Fitting a helical minibinder to the loops of a cupin domain

A surface rich in proline and alanine gives a binder few side chains with which to form hydrogen bonds. Binding there must draw on some balance of nonpolar packing, exposed backbone groups and scattered polar residues. The target here, a cupin domain-containing protein from Gammaproteobacteria, presents such a site, made mostly of loops and including two acidic side chains. The binder is a helical protein of 77 residues. All structures and outcomes come from computation, with no experimental measurement.

Target sequence: MESLLITGCCALALSTSAMAAGPLAITGTDKNIQWAPCPPFFEQTCRLGVLHGNPAEPNADVFFRLDGGEAFPTHTHSSAERMVLVQGKLRVEYEGHDAVTLEPGTYAYGPAEMPHKGQCLSEERCILFIAFEAPVDAFAVD

Starting binder sequence: QKGPYLTAEEILRILQAEAPGMTPEEQNKLWTLYLVALNNPDKKVPPDPDDPIPEDDNAYEHYLVLLKYLEAYDRAQ

The predicted pose of the binder on its target:
């Protein structure tokens, strides 16, 4: 009976595949994040860092970074956004809804096509996790 | 003057210089191509339409936007 426990299943090496898409753990200060400027119409010092997935395809995950005190203009996405605030204190206002203030650990959902704006209210920078359901984009709203 | 492939930095410069003349859709396509290049530095972004096009439905349109504005950018230099 105990000889079945010695079958060597634990001795088999894990698959040795090199995995760029393997499990991840990334903080907002991770030096490997490739921070990109936000689209040109943002005119702010915001940055976007891709964490996982292809931003030209559905289901990309990103950090959105905004310096303390800075605002972002009203815009839309073709995608819904599932979000968690990682750092700072972020005010977000969706068209037709009262502004909400996000604290670290707060979940937020942004519907596709709904105009919204916001501001980092904290002195420290704001870092927002965003899971995009559709490809990453942003469109200015006048 | 350019090598056989564009870097993410070169794509970003084209986007920033030519954005006023782009439609919002064109801006997003080029910005997305920039994000892909930035996050895959070994992935080649050829300036030449004769090179292989990625097989997804949107890749060809991204390259067309790049080529359109690369020509304009080069003319303005």
């Amino acid at each position: 009976m105990e000889s079945l426990l010695i079958t060597g299943c634990c001795a088999l090496a894990l698959s040795t595949s090199a995995m760029a898409a393997g499990p991840l753990a990334i903080t907002g200060t991770d030096k490997n994040i490739q921070w990109a400027p936000c689209p040109p119409f943002f005119e702010q010092t915001c940055r976007l860092g891709v964490l996982h997935g292809n931003p030209a395809e559905p289901n990309a995950d990103v950090f959105f970074r905004l310096d303390g005190g800075e605002a972002f203009p009203t815009h839309t996405h073709s995608s819904a956004e599932r979000m968690v605030l990682v750092q700072g204190k972020l005010r977000v206002e969706y068209e037709g809804h009262d502004a909400v203030t996000l604290e670290p650990g707060t979940y937020a959902y942004g519907p596709a096509e709904m105009p919204h704006k916001g501001q980092c209210l904290s002195e420290e920078r704001c870092i927002l996790f965003i899971a995009f359901e559709a490809p990453v984009d942003a469109f200015a709203v006048d | 003057q350019k090598g056989p492939y564009l870097t993410a930095e070169e794509i970003l410069r084209i986007l920033q210089a030519e954005a006023p003349g782009m439609t919002p859709e064109e801006q997003n396509k080029l910005w997305t191509l920039y994000l892909v290049a930035l996050n895959n530095p070994d992935k080649k972004v050829p300036p030449d339409p004769d090179d292989p096009i990625p097989e997804d439905d949107n890749a060809y349109e991204h390259y067309l936007v790049l080529l359109k504005y690369l020509e304009a950018y080069d003319r303005a230099q």

Each variant is made from the running best, initially the starting binder, and compared with it. Mutations always refer to the binder.

The first variant carries Asn58Pro, at a loop position where asparagine makes no lasting contact with the target. The predicted result is a gain in binding over the running best. The proline rests against target Ala56 and Glu57, and its ring probably helps by adding packing surface while restricting the loop's motion. Asn58Pro is carried forward.

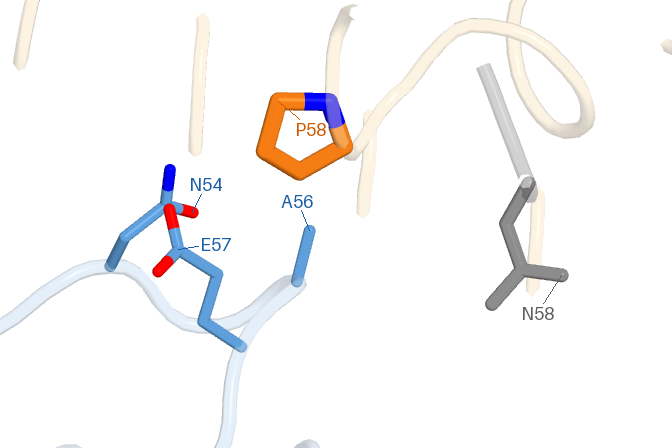
Asn58Pro near target Asn54, Ala56 and Glu57, with the old binder laid onto the new pose, the old side chain gray, the new one orange and target residues blue. Here and below, any dashes link polar atoms that lie close in one sampled model; the description keeps to bonds found in a majority of the models.

The next variant combines Pro24Tyr, Tyr34Val and Leu35Glu in helix 2. The original residues touch, respectively, target Phe139, target Ala36 and Pro37, and target Pro55. Against the running best, predicted binding is far worse. No reliable arrangement of the complex emerges, so there are no new contacts to interpret. Losing an aromatic ring or placing a charge against a nonpolar surface could each contribute.

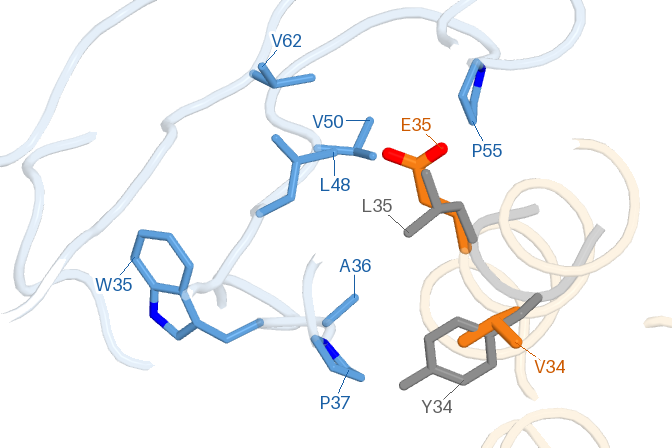
Leu35Glu and Tyr34Val laid onto the earlier design's pose, near target Ala36, Pro37, Leu48 and Pro55.

Asn28Met and Thr32Tyr also alter helix 2. Binder Asn28 lies against target Asp137 and Phe139 and hydrogen-bonds to the backbone of target Ala138. Binder Thr32 touches target Pro55 and Ala56 and bonds to the backbone of target Val136. Under these mutations, the interface is expected to become much weaker. The binder shifts, with methionine meeting target Pro39, Phe41 and Ala138 and tyrosine meeting target Val136. Both hydrogen bonds vanish, suggesting that bulkier side chains cannot reproduce the close polar fit.

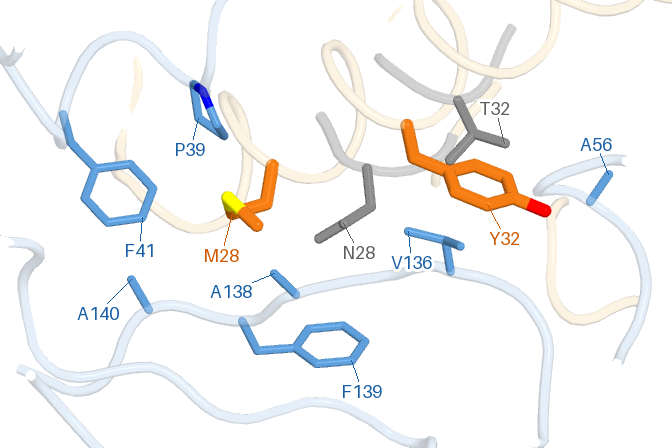
Asn28Met and Thr32Tyr with target Pro39, Phe41, Ala56, Val136 and Ala138.

Another variant joins Glu25Val, Asn28Glu and Leu35Met. In helix 2, Glu25 grazes target Phe139, Asn28 bonds to target Ala138, and Leu35 touches target Pro55. If these mutations are applied, predicted binding goes down sharply. Valine packs against target Phe139 and methionine adds target Ala36 and Leu48, but the new glutamate lacks the backbone bond and sits near target Asp137. The lost bond and like-charge repulsion plausibly outweigh the extra packing.

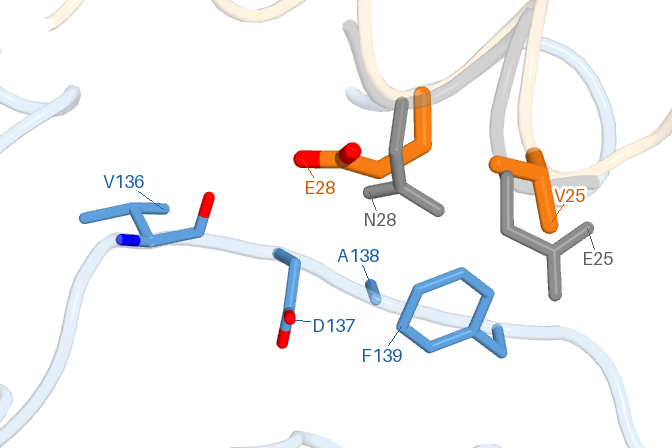
Asn28Glu and Glu25Val with target Val136, Asp137, Ala138 and Phe139.

Trp31Leu is next paired with Thr32Tyr. Binder Trp31, midway along helix 2, hydrogen-bonds to the backbone of target Pro37 and contacts target Cys38, Pro39, Leu48 and Val136; binder Thr32 bonds to that same valine. Given this pair, predicted binding drops steeply, and the binder cannot be placed with confidence. Leucine has neither the breadth nor the hydrogen-bond donor of an indole ring, although Thr32Tyr may share responsibility.

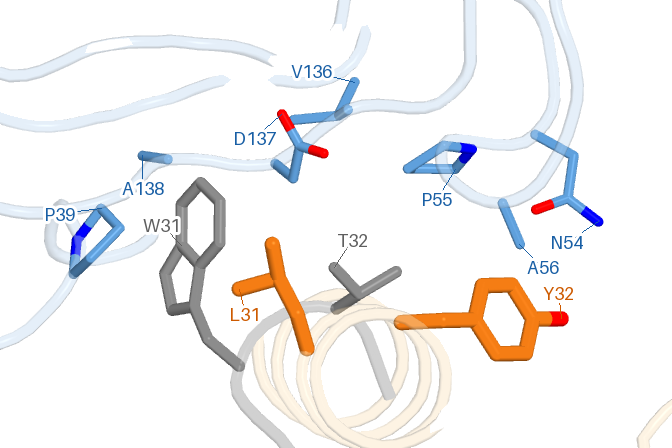
Trp31Leu and Thr32Tyr with target Pro39, Pro55, Ala56 and Val136.

Tyr34Trp and Pro58Tyr replace the helix 2 ring covering target Ala36 and Pro37 and the loop residue touching target Ala56 and Glu57. The modelled complex holds together much less tightly than that of the running best. Tryptophan keeps the same partners, whereas the new loop tyrosine finds no stable contact. Lost loop packing is one likely cost, and a poorer fit of the larger indole cannot be excluded.

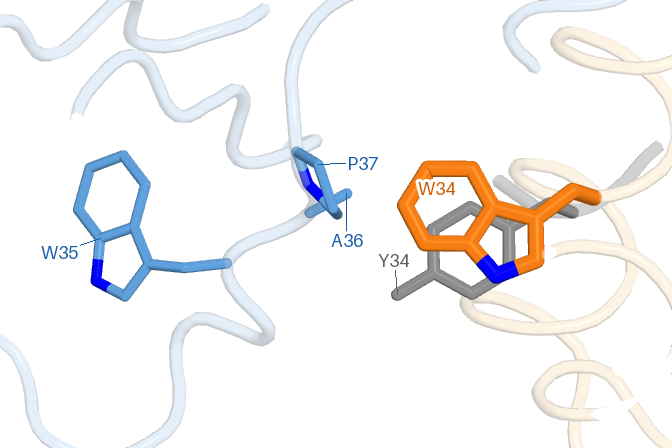
Tyr34Trp with target Trp35, Ala36 and Pro37.

The following variant carries Pro24Leu and His62Trp. Binder Pro24 touches target Phe139, and binder His62, in helix 3, touches target Ala56. The computed result is a large loss of binding relative to the running best. Leucine meets target Ala140 instead, tryptophan stays on target Ala56, and binder Thr32 loses target Pro55 while binder Ala19 gains target Pro40. These modest changes do not readily explain so large a loss.

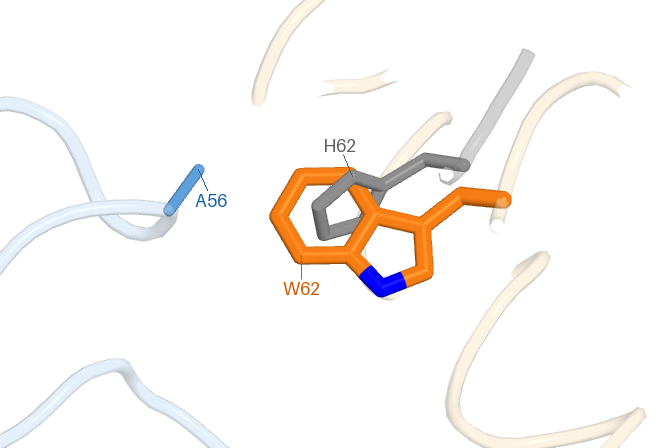
His62Trp with target Ala56.

Gln16Glu and His62Leu change a helix 1 residue with no consistent target partner and the histidine beside target Ala56. Compared with the running best, predicted binding is roughly equivalent. Glutamate likewise finds no partner, and leucine only brushes the alanine, so both positions appear peripheral. Neither mutation is kept.

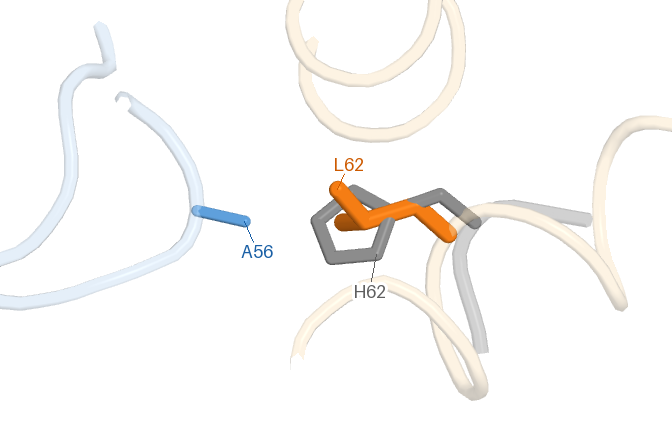
His62Leu with target Ala56.

Asn28Val and Pro58Arg replace the amide bonded to target Ala138 and the ring resting on target Ala56 and Glu57. Under these mutations, the modelled interface becomes far weaker. Valine still touches target Asp137 and Phe139, but its side chain cannot form a hydrogen bond. Arginine makes a salt bridge with target Glu57 while giving up target Ala56. The new charge pair apparently fails to repay what is lost.

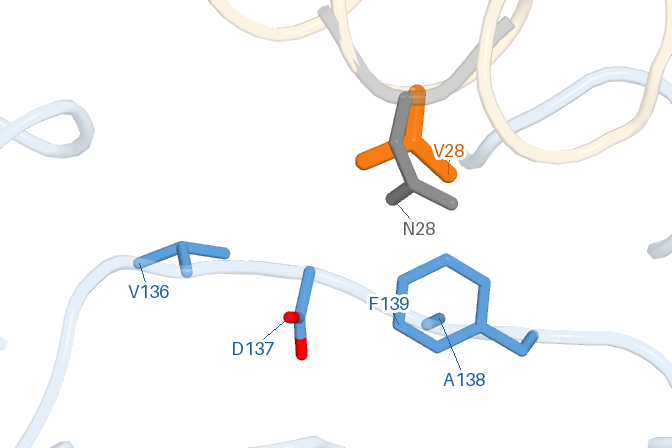
Asn28Val with target Val136, Asp137, Ala138 and Phe139.

Asn28Asp and Pro58Ala revisit those two contacts, together with Leu38Phe, where the helix 2 leucine lies against target Gln34 and Ala36. If all three are applied, binding is expected to go down. Aspartate preserves the bond to target Ala138 but brings negative charge near target Asp137. Phenylalanine adds target Trp35, and alanine retains only target Glu57. Repulsion and reduced loop packing are both plausible causes.

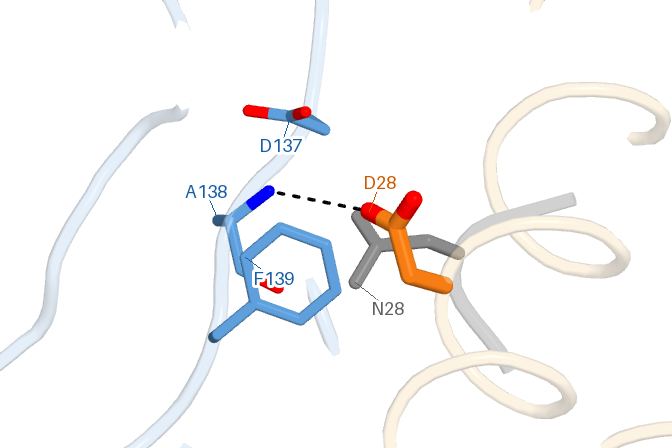
Asn28Asp with target Asp137, Ala138 and Phe139.

Leu12Glu alone changes a helix 1 residue that packs against target Pro37. Given this mutation, predicted binding drops. Glutamate scarcely reaches the proline, which suggests that this nonpolar ring is better covered by a hydrocarbon side chain than by a carboxylate that prefers water.

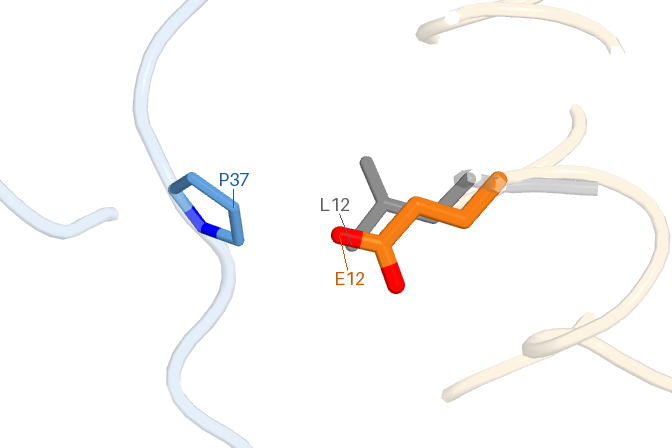
Leu12Glu with target Pro37.

Glu25Lys, Asn28Ser and Val36Glu come together in helix 2. The old residues respectively skim target Phe139, bond to target Ala138 and touch target Pro55. This variant is predicted to bind more tightly than the running best. Lysine packs against target Phe139, serine keeps the backbone bond, and glutamate hydrogen-bonds to target Asn54 and touches target Ala56. Binder Ala19 and Gln27 also reach target Pro40, with the glutamine bonding to the backbone of target Phe41. Keeping a small neutral hydrogen-bonding group while gaining contacts may explain the improvement, though no single mutation can be credited. All three are carried forward.

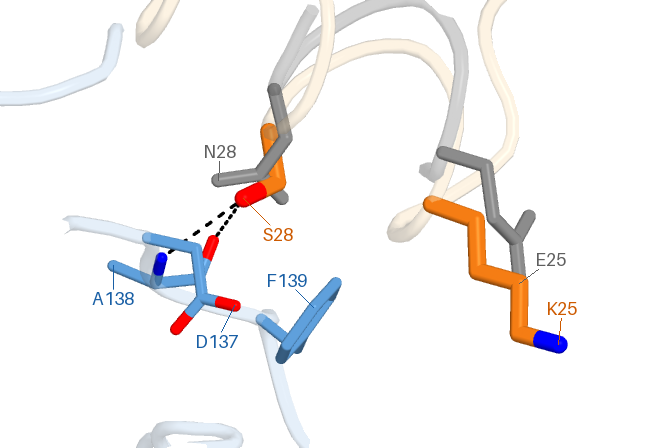
Asn28Ser and Glu25Lys with target Asp137, Ala138 and Phe139.

Glu36Val and Ala59Val then replace the glutamate bonded to target Asn54 and a loop alanine with no persistent contact. The predicted result is a gain in binding over the running best. Binder Val36 returns to target Pro55, and binder Val59 lightly touches target Ala56. Nonpolar packing may serve this loop better than the hydrogen bond does, but the two effects are not separated. Both mutations are kept.

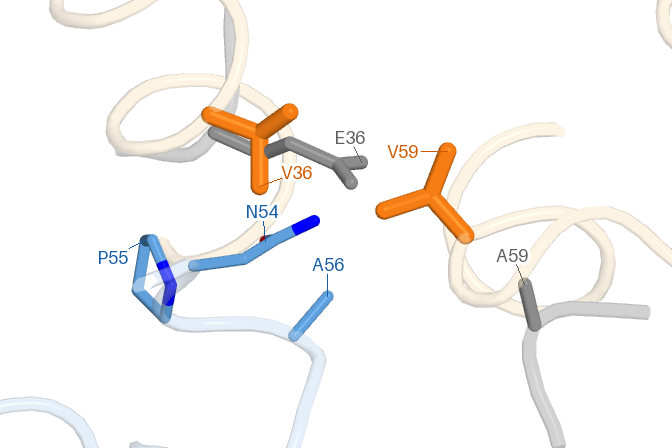
Glu36Val and Ala59Val with target Asn54, Pro55 and Ala56.

Tyr34Phe removes only the hydroxyl from the ring lying on target Ala36 and Pro37. Against the running best, computed binding is far worse. Phenylalanine holds no steady contact, and binder Ala19 and Gln27 lose their hold on the target loop, although binder Gln16 gains target Pro40. The hydroxyl may help seat the ring, but no hydrogen bond from it to the target is seen, so the mechanism is uncertain.

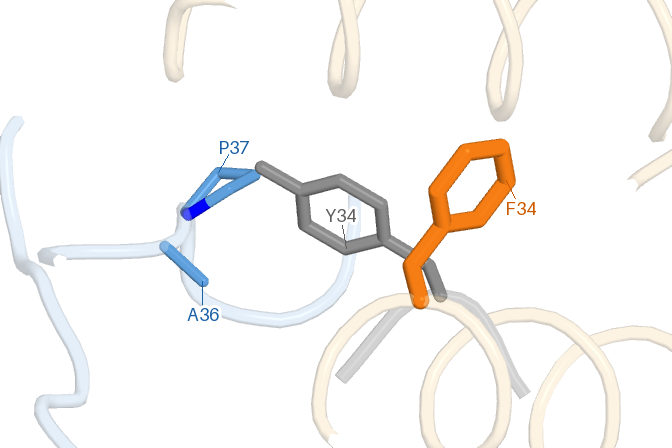
Tyr34Phe with target Ala36 and Pro37.

Trp31Thr, Thr32Gly and Val36Trp replace the residues bonded to the target backbone at Pro37 and Val136, along with the valine on target Pro55. Under these mutations, the interface is predicted to become much weaker, and no dependable binding geometry is found. Likely costs include the missing indole and glycine's tendency to destabilize a helix.

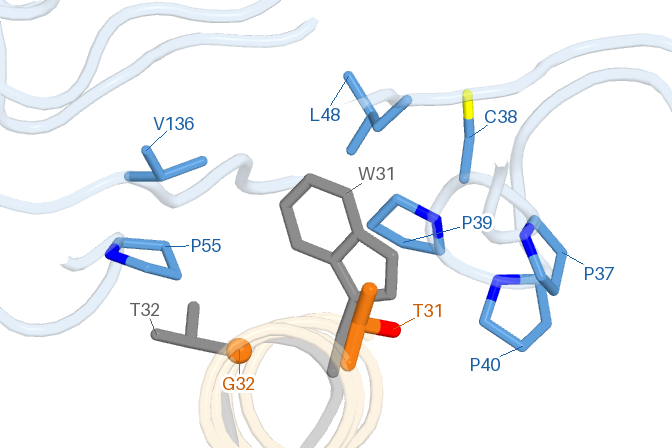
Trp31Thr and Thr32Gly with target Pro37, Cys38, Pro39, Leu48, Pro55 and Val136.

Tyr34Leu and Leu35Phe alter neighbors in helix 2, the first touching target Ala36 and Pro37, the second now touching target Leu48 and Pro55. If both are applied, predicted binding falls a long way. Phenylalanine adds target Ala36, Val50, Val62 and Val136, but leucine only grazes target Pro37, and binder Gln27 loses its backbone bond. The resemblance to Tyr34Phe points toward loss of the tyrosine, though crowding by phenylalanine may contribute.

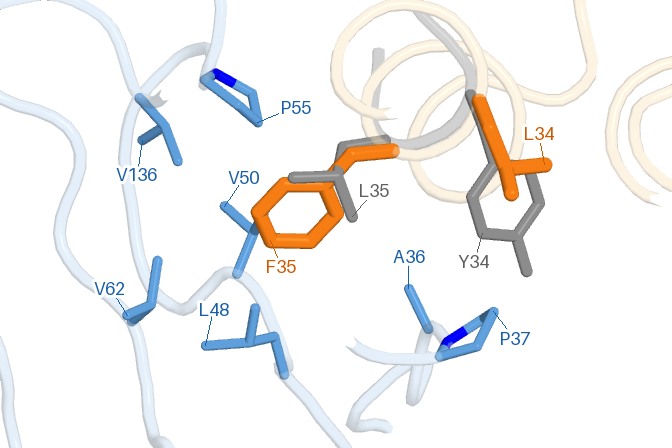
Leu35Phe and Tyr34Leu with target Ala36, Pro37, Leu48, Val50, Pro55, Val62 and Val136.

The best design overall is the Glu36Val and Ala59Val variant, which differs from the start by Glu25Lys, Asn28Ser, Asn58Pro and Ala59Val. Its interface is modelled with confidence, and its predicted binding is far better than that of the starting binder.

Final binder sequence: QKGPYLTAEEILRILQAEAPGMTPKEQSKLWTLYLVALNNPDKKVPPDPDDPIPEDDPVYEHYLVLLKYLEAYDRAQ

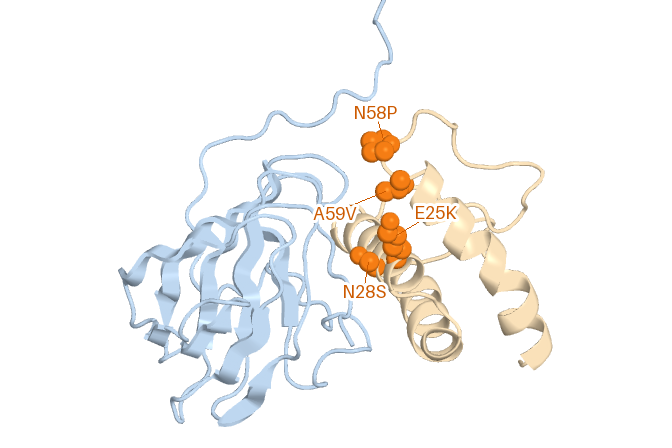
The whole final complex, with the target pale blue, the binder pale orange and side chains that differ from the start as orange spheres.

The predictions favor an interface carried by binder helix 2, combining nonpolar packing with hydrogen bonds to the target backbone. At its center they favor Trp31, which does both, and Tyr34, for which even phenylalanine substitutes poorly. Small neutral polar residues, Ser or Asn at binder position 28 and Thr at 32, reach the backbone of target Ala138 and Val136, while binder Gln27 reaches that of target Phe41. Around them, binder Leu12, Leu15, Leu35 and Val36 cover target prolines, and binder Pro58 rests on target Ala56 and Glu57. Binder Lys25 and Val59 belong to improved variants, but their separate worth is unknown.

The predictions disfavor negative charge at binder position 12. With less certainty, because the mutations come in groups, they also disfavor acidic or nonpolar residues at 28, smaller residues at 31, tyrosine or glycine at 32, and replacement of Pro58. Extra bulk that gains contacts at the expense of a backbone hydrogen bond is consistently predicted to be a poor trade.